# Tuning a nanobody against a Clostridium DUF1871 family protein

The starting design was a 125-residue nanobody (VHH) modelled against a DUF1871 family protein from Clostridium, gripping a target loop and the helices around it. Every structure here was computed rather than measured, as was every verdict on whether a substitution strengthened, weakened or maintained binding.

Target sequence: MINFAATKKVIDLWDPFGLIDFITPNEYDREIKRIVEKANKTNALTSEILANIIIDVFTKSFSGLFEKHEAECLEIARKVLESYK

Starting nanobody: QVQLVESGGGLVQAGGSLRLACIASGRTSDLNSMAWFRQAPGKEREFVAAISWIGGLAYYGESVKGRFTISRDNAKNTVYLQMNRLKPEDTAVYFCAANTLRTTPSGELIKETFWGQGTQVTVSS

Computed backbone of the complex, before any changes:
Amino acid sequence: MINFAATKKVIDLWDPFGLIDFITPNEYDREIKRIVEKANKTNALTSEILANIIIDVFTKSFSGLFEKHEAECLEIARKVLESYK
Amino acid sequence: QVQLVESGGGLVQAGGSLRLACIASGRTSDLNSMAWFRQAPGKEREFVAAISWIGGLAYYGESVKGRFTISRDNAKNTVYLQMNRLKPEDTAVYFCAANTLRTTPSGELIKETFWGQGTQVTVSS
Repeated sequence: MINFAATKKVIDLWDPFGLIDFITPNEYDREIKRIVEKANKTNALTSEILANIIIDVFTKSFSGLFEKHEAECLEIARKVLESYK
Repeated sequence: QVQLVESGGGLVQAGGSLRLACIASGRTSDLNSMAWFRQAPGKEREFVAAISWIGGLAYYGESVKGRFTISRDNAKNTVYLQMNRLKPEDTAVYFCAANTLRTTPSGELIKETFWGQGTQVTVSS
């Protein structure tokens, strides 16, 4: 359903830690890969389910340093799903 | 709008230390990260260090790893750069930068970068 390249465009633009614009690309490639893998194993993927996947992946990867609001992650999930239209 | 004011620059002998501060004001609720850059005469602006506003995730340029430490105080909207074992090659104007991120009601991501005026650091041998 979703793929790495389209998801990367949204996640890198979002840049939840603000680091890509100062440093180098690919900072989130590991997380993006995990999001895509989990999302594509999910029946009837919704924005709410994808937002929870995003939160789970980032929280685990950054050992709890990821503290974005659920509403923000829901908007990012909507943008990811919209990128396939 | 975010305004950034640097302080703490000055003249120091090689091997010495300085601590820079950068205070952010204005619409600071959208702060995503802050960073330090530097520019020596006749050279391009060089990345020094960055720190995420949430979580405090820090990253450093190769030329300063192990000698400089970036930190933040969210309550004061301030980032610091602790510079140890200073070398003449560290002589530059040091600029604070901030990235902001917000999402509009329509879902559009708005990203902006703001810069301070800079503070001079001079390391004498």

Numbering is sequential along each chain, not an antibody scheme. The target's Phe22 sat among the binder's Ala35, Phe37, Ala50, Ala97 and Asn99, while binder Ser33 and Asn99 hydrogen-bonded to the backbone of target Gly18. CDR2 covered target Phe17 and Phe62, and CDR3 reached target Leu13, Trp14, Asp21, Ile76 and Lys79. All substitutions below are in the binder.

## Design 1: Leu57Glu, Tyr59Phe and Ala97Asp

In CDR2, Leu57 lay against target Phe17 and Phe62, and Tyr59 against Ile23. Ala97 in CDR3 touched target Phe22. Changing them to glutamate, phenylalanine and aspartate brought a large predicted loss against the starting design. No reliable pose emerged, but two carboxylates at hydrophobic contacts are a plausible cause, since burying a charge means stripping away its water.

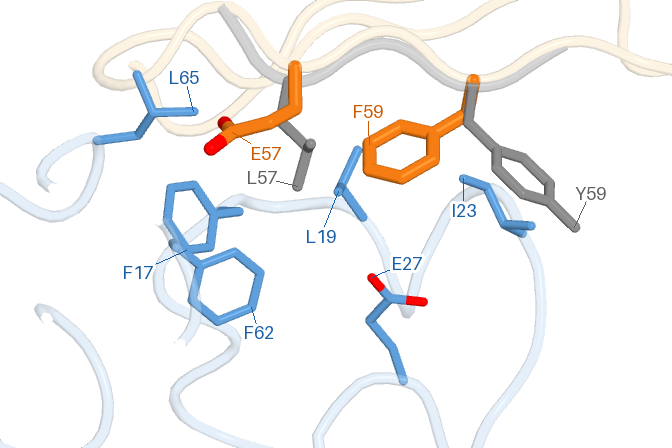
Tyr59Phe and Leu57Glu overlaid on the earlier pose near target Phe17, Ile23 and Phe62, with old side chains gray, new ones orange and target residues blue. Throughout, dashed lines are the polar contacts of just the one model drawn; the description keeps to bonds found in a majority of the models.

## Design 2: Gly55Ile and Thr113Gln

Gly55 in CDR2 only grazed target Leu65, as Thr113 in CDR3 did target Phe22. With isoleucine and glutamine there, the design underperformed in silico and could not be placed with confidence. Such light contacts explain little, though a branched residue may have strained a backbone shaped around glycine.

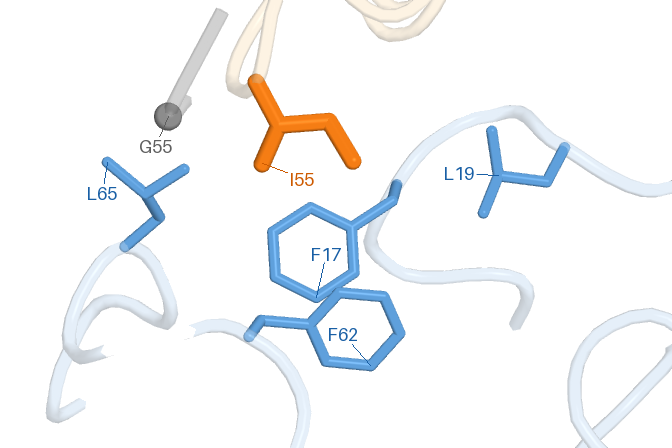
Gly55Ile with target Phe17, Phe62 and Leu65.

## Design 3: Ser52Thr

Ser52 in CDR2 rested against target Phe17, and threonine added a methyl group. Predicted binding was essentially unchanged, so the starting design was kept. Thr52 also reached target Leu19, but among other shifts, binder Lys111 lost its salt bridge to target Asp21. The gains and losses may have cancelled.

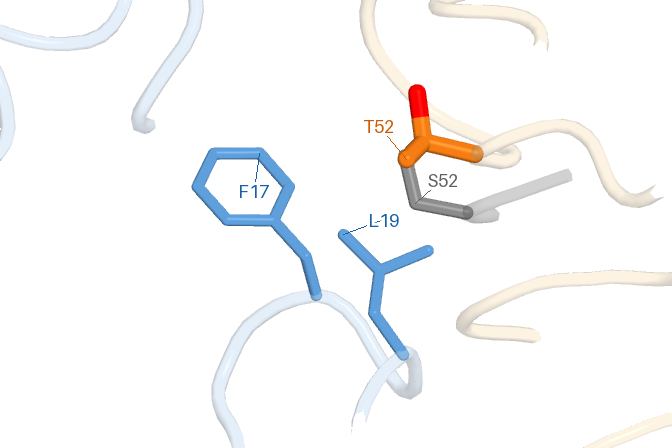
Ser52Thr beside target Phe17 and Leu19.

## Design 4: Asn32Asp, Ser52Lys and Leu57Lys

Asn32 in CDR1 touched target Gly18 and hydrogen-bonded to Lys68 and the Asp15 backbone. Binder Ser52 and Leu57 both met target Phe17, with Leu57 also on Phe62. Putting charges at all three positions led to a steep predicted loss, with no dependable pose. The lysines probably suited the aromatic patch poorly, although their effect was not isolated.

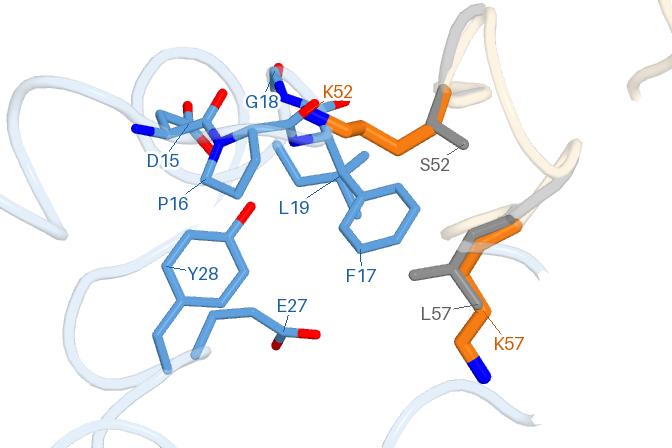
Leu57Lys and Ser52Lys overlaid on the earlier pose near target Phe17, Leu19 and Glu27.

## Design 5: Asn99Phe and Leu101Met

In CDR3, Asn99 bonded to the target's Gly18 backbone and touched Phe22, while Leu101 leaned on target Trp14. The version with phenylalanine and methionine underperformed badly in silico, and its placement was uncertain. Phenylalanine cannot make that side-chain hydrogen bond and may have crowded the loop.

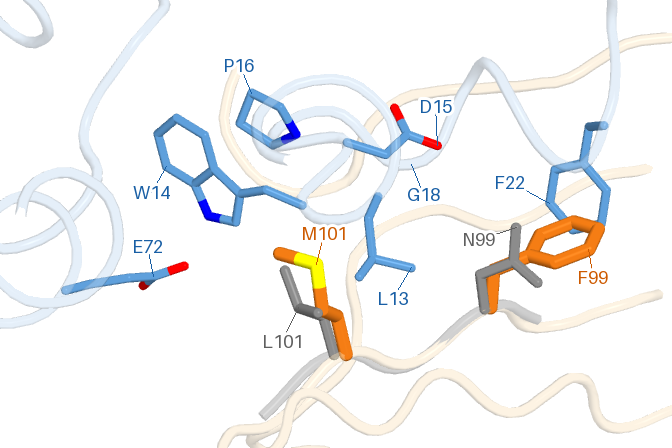
Asn99Phe and Leu101Met overlaid on the earlier pose near target Trp14, Gly18 and Phe22.

## Design 6: Met34Phe, Gly55Ser and Glu108Asp

These residues, one from each CDR, had only brushed target Phe22, Leu65 and Lys79, respectively. The predicted loss was large, and no trustworthy pose remained. The contacts do not explain it. Position 34 usually points into a nanobody's core, so phenylalanine might have disturbed CDR1 from beneath.

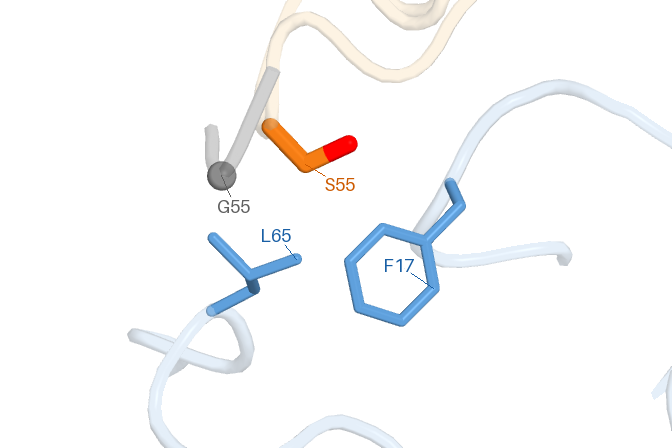
Gly55Ser near target Phe17 and Leu65.

## Design 7: Ala50Leu and Ile54Arg

Both sites were in CDR2, where Ala50 touched target Phe22 and Ile54 met target Glu67. The pair of substitutions outperformed the starting design in silico and was carried forward.

Leu50 spanned target Leu19, Phe22 and Ile23, and Arg54 hydrogen-bonded to target His69. Binder Lys111 gained a salt bridge to target Asp15 and a bond to the Asp12 backbone, while binder Thr113 settled against target Phe22. Leucine probably filled spare hydrophobic space and arginine may have suited the polar rim, but the credit cannot be divided.

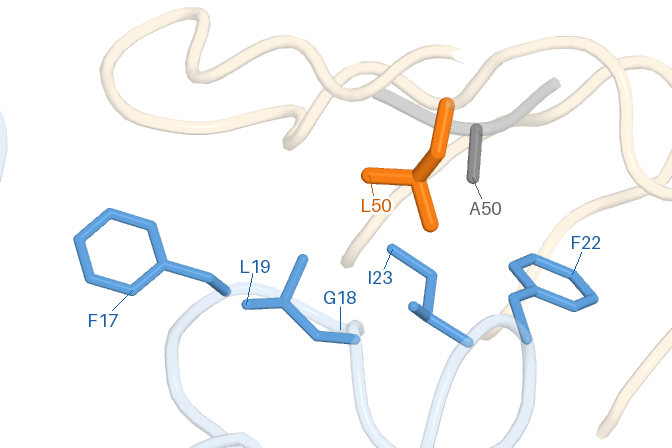
Ala50Leu among target Leu19, Phe22 and Ile23.

## Design 8: Ser33Gly and Asn99Leu

Ser33 in CDR1 and Asn99 both hydrogen-bonded to the target's Gly18 backbone, with Asn99 also touching Phe22. Replacing them with glycine and leucine gave a large predicted loss relative to design 7. The pose was unresolved. Neither replacement offers a side-chain hydrogen bond, and giving up both bonds together may have released the loop.

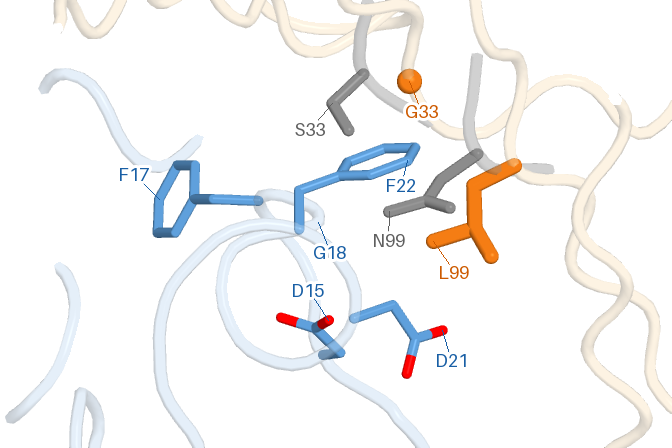
Asn99Leu and Ser33Gly around target Gly18 and Phe22.

## Design 9: Asn32Leu

In the best design so far, Asn32 hydrogen-bonded to the backbone of target Asp15. Leucine in its place produced a large predicted gain and was kept alongside Leu50 and Arg54.

Leu32 lay against target Asp15 and Gly18. Binder Arg54 picked up target Phe17 and Phe66 and a salt bridge to Glu72, while some contacts lapsed, including a hydrogen bond from binder Tyr59 to target Glu27. A nonpolar fit against the loop was apparently worth more than asparagine's bond, perhaps because leucine is easier to bury. Part of the benefit may have come indirectly through Arg54.

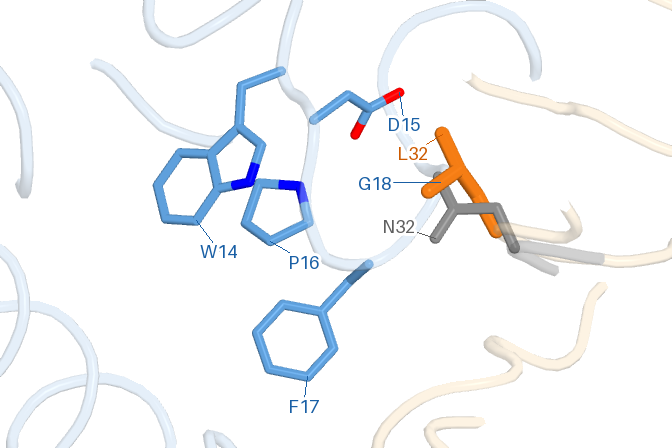
Asn32Leu against target Asp15, Pro16 and Gly18.

## Design 10: Leu57Asn

Leu57 now nestled among target Phe17, Phe62 and Leu65. Asparagine, similar in size but polar, fell far short of design 9 in silico and yielded no convincing pose. As a lone substitution, it strongly suggests that this patch needs a hydrophobic partner.

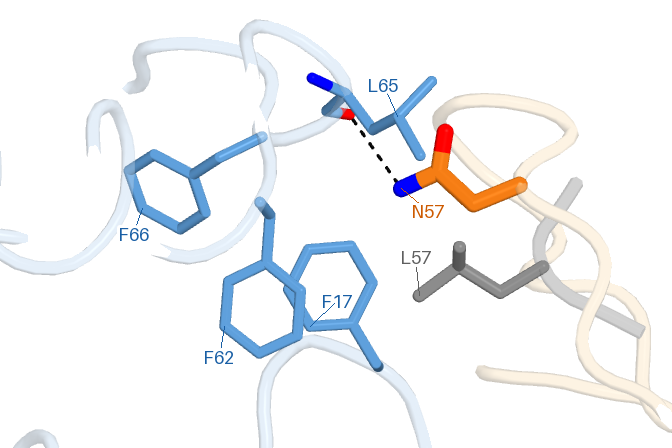
Leu57Asn with target Phe17, Phe62 and Leu65.

## Design 11: Ser33Lys, Ala98Leu and Gly107Tyr

Ser33 bonded to target Gly18. In CDR3, Ala98 skimmed target Phe22, and the Gly107 backbone hydrogen-bonded to target Lys79. A heavy predicted loss followed when all three were enlarged. Without a credible pose the cause is uncertain, but lysine may have been too long for the space beside the target loop.

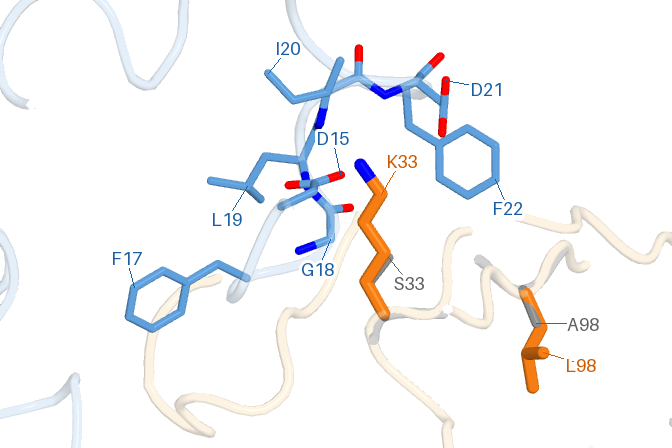
Ser33Lys and Ala98Leu overlaid on the earlier pose near target Gly18 and Phe22.

## Design 12: Leu57Met

Methionine replaced the leucine facing target Phe17, Phe62 and Leu65. The result was roughly level in silico, and design 9 remained the best design so far. Met57 kept the same partners, consistent with hydrophobic character mattering more here than exact shape.

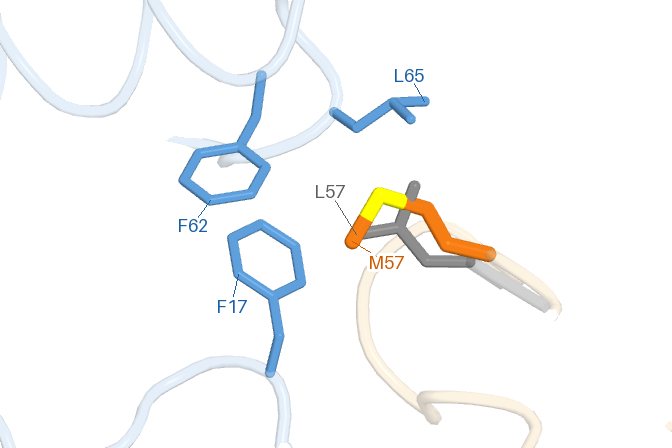
Leu57Met with target Phe17, Phe62 and Leu65.

## Design 13: Leu32Asn, Asn99Glu and Lys111Arg

Leu32 touched target Asp15 and Gly18, and Asn99 held target Gly18 and Phe22. Lys111 in CDR3 lay along target Leu13 and formed salt bridges with Asp15 and Asp21. Together, the substitutions underperformed design 9 by a wide margin in silico.

Arg111 kept the salt bridges, and Asn32 regained its backbone bond to target Asp15. Glu99 lost the Gly18 bond and brought negative charge near target Asp15 and Asp21. That repulsion and the reversal of Asn32Leu probably both contributed.

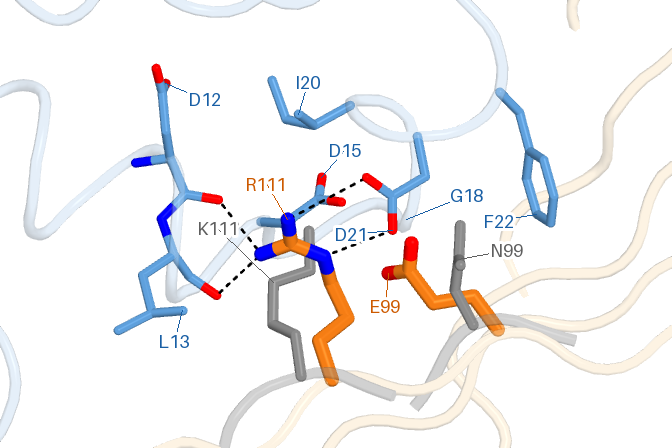
Lys111Arg and Asn99Glu near target Asp15, Gly18 and Asp21.

## Design 14: Ser33His

Ser33, lying against target Gly18 and bonded to its backbone, became histidine. This alone caused a large predicted loss and left the pose in doubt. A glycine lets a partner approach closely, so there was probably no room for a ring.

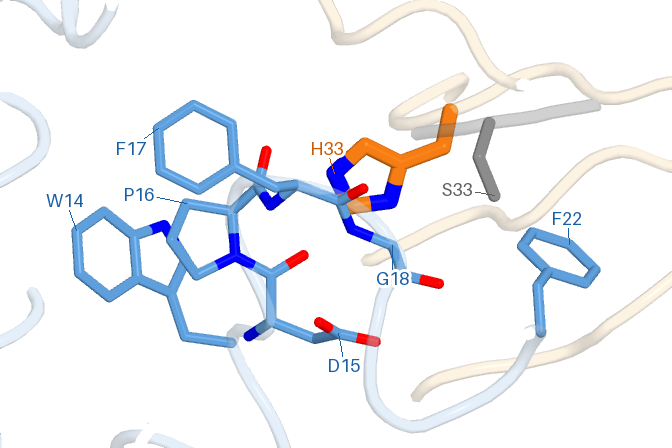
Ser33His beside target Phe17, Gly18 and Phe22.

## Design 15: Ser33Ala, Leu101Arg and Leu109Phe

Ser33 bonded to target Gly18, while in CDR3 Leu101 touched target Trp14 and Leu109 met target Leu13 and Lys79. The combination outperformed design 9 in silico, and all three substitutions were carried forward.

Ala33 stayed against target Gly18 without the hydrogen bond, suggesting that small size mattered more than the hydroxyl. Arg101 kept contact with target Trp14 and bonded to its backbone. Phe109 spread across target Leu13, Trp14, Ile76 and Lys79. Binder Arg54 traded target Phe17 and Phe66 for contacts with Lys68 and His69. Fuller coverage around Trp14 is a plausible reason, though no substitution was tested alone.

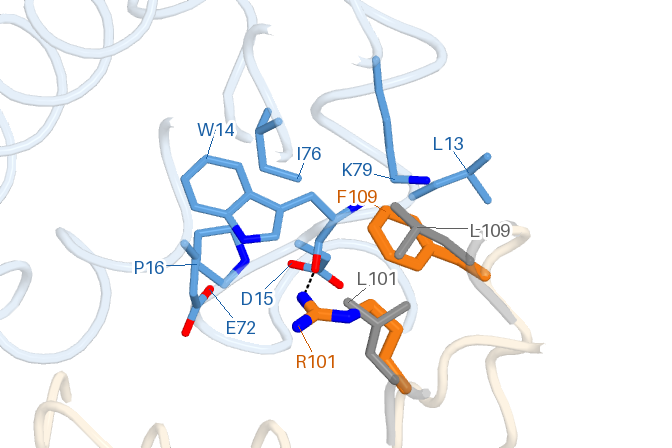
Leu109Phe and Leu101Arg around target Leu13, Trp14, Ile76 and Lys79.

## Design 16: Leu32Asp and Gly56Asp

Leu32 rested on target Gly18, and Gly56 in CDR2 was just within reach of target Leu65. With aspartate at both, the predicted loss against design 15 was large, and no pose could be trusted. Charge probably suited neither site, and Asp32 may also have been repelled by target Asp15.

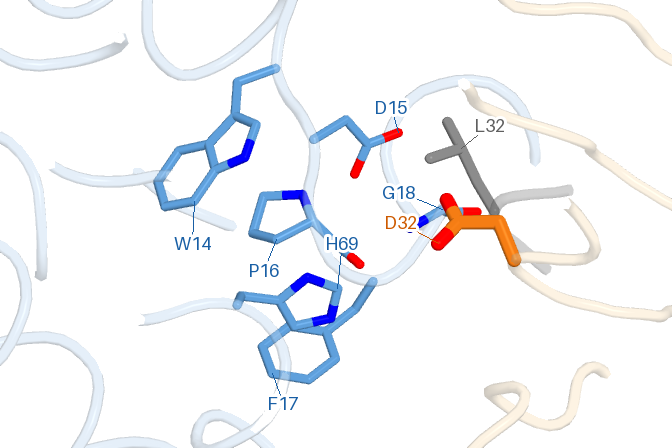
Leu32Asp near target Asp15, Gly18 and His69.

## Design 17: Ala33Asn, Arg54Gln and Gly107Arg

Ala33 touched target Gly18, Arg54 engaged target Lys68, His69 and Glu72, and the Gly107 backbone bonded to target Lys79. The new design greatly underperformed design 15 in silico.

Asn33 bonded to the target's Phe17 backbone and touched Phe22. Gln54 lost the Glu72 salt bridge and scarcely reached target Lys68. Arg107 exchanged the Lys79 bond for a salt bridge to target Glu75, but sat near the like charge of target Arg78. Binder Ser52, Leu57 and Phe109 also lost hydrophobic contacts, so the new polar links seemingly did not repay what was given up.

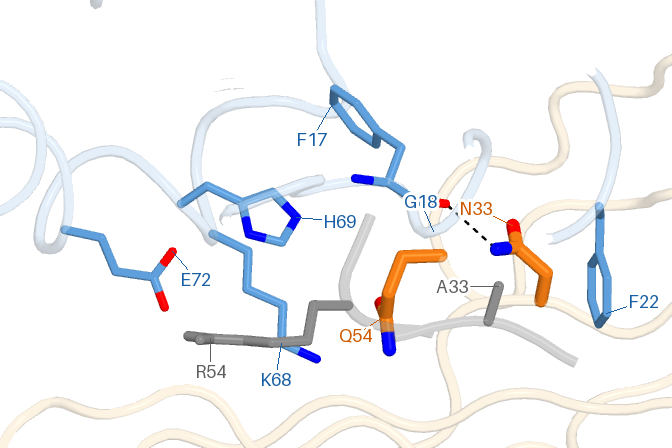
Ala33Asn and Arg54Gln with target Phe17, Gly18, Lys68 and Glu72.

## The resulting nanobody and what the target wants

Design 15 was the best overall, a large predicted gain over the start with a confidently modelled interface. It carried Asn32Leu, Ser33Ala, Ala50Leu, Ile54Arg, Leu101Arg and Leu109Phe.

Final sequence: QVQLVESGGGLVQAGGSLRLACIASGRTSDLLAMAWFRQAPGKEREFVALISWRGGLAYYGESVKGRFTISRDNAKNTVYLQMNRLKPEDTAVYFCAANTRRTTPSGEFIKETFWGQGTQVTVSS

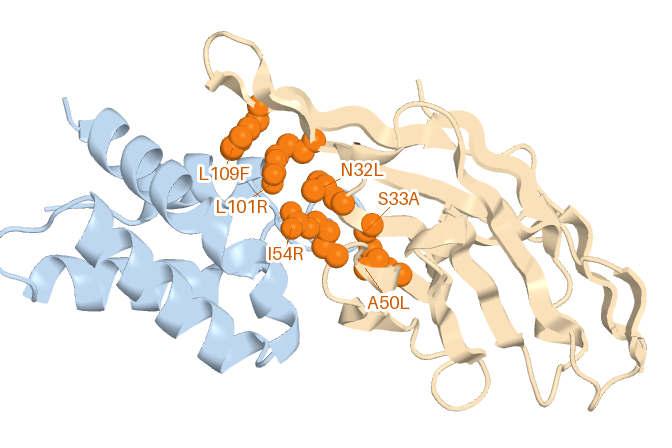
The final complex, with the target pale blue, the binder pale orange and side chains that differ from the start as orange spheres.

The predictions favored a close, largely hydrophobic grip on the target loop from Asp15 to Ile23. The clearest evidence came from single substitutions in the binder: leucine beat asparagine at 32, position 57 accepted leucine or methionine but not asparagine, and 52 took serine or threonine. Position 33 rejected histidine and appeared to need something small, such as serine or alanine.

Less certainly, because these positions changed in groups, the predictions favored binder Leu50 against target Leu19, Phe22 and Ile23, binder Phe109 over target Leu13 and Trp14, and a neutral Asn99 bonding to the target's Gly18 backbone. Positive side chains suited sites with polar partners on the target: Arg54 by Glu72, Arg101 by the Trp14 backbone, and Lys111 by Asp15 and Asp21.

The same predictions argued against polar or charged side chains facing the target's Phe17, Phe62 and Leu65 patch, bulky ones at binder positions 33 and 99, and acidic ones near target Asp15 and Asp21.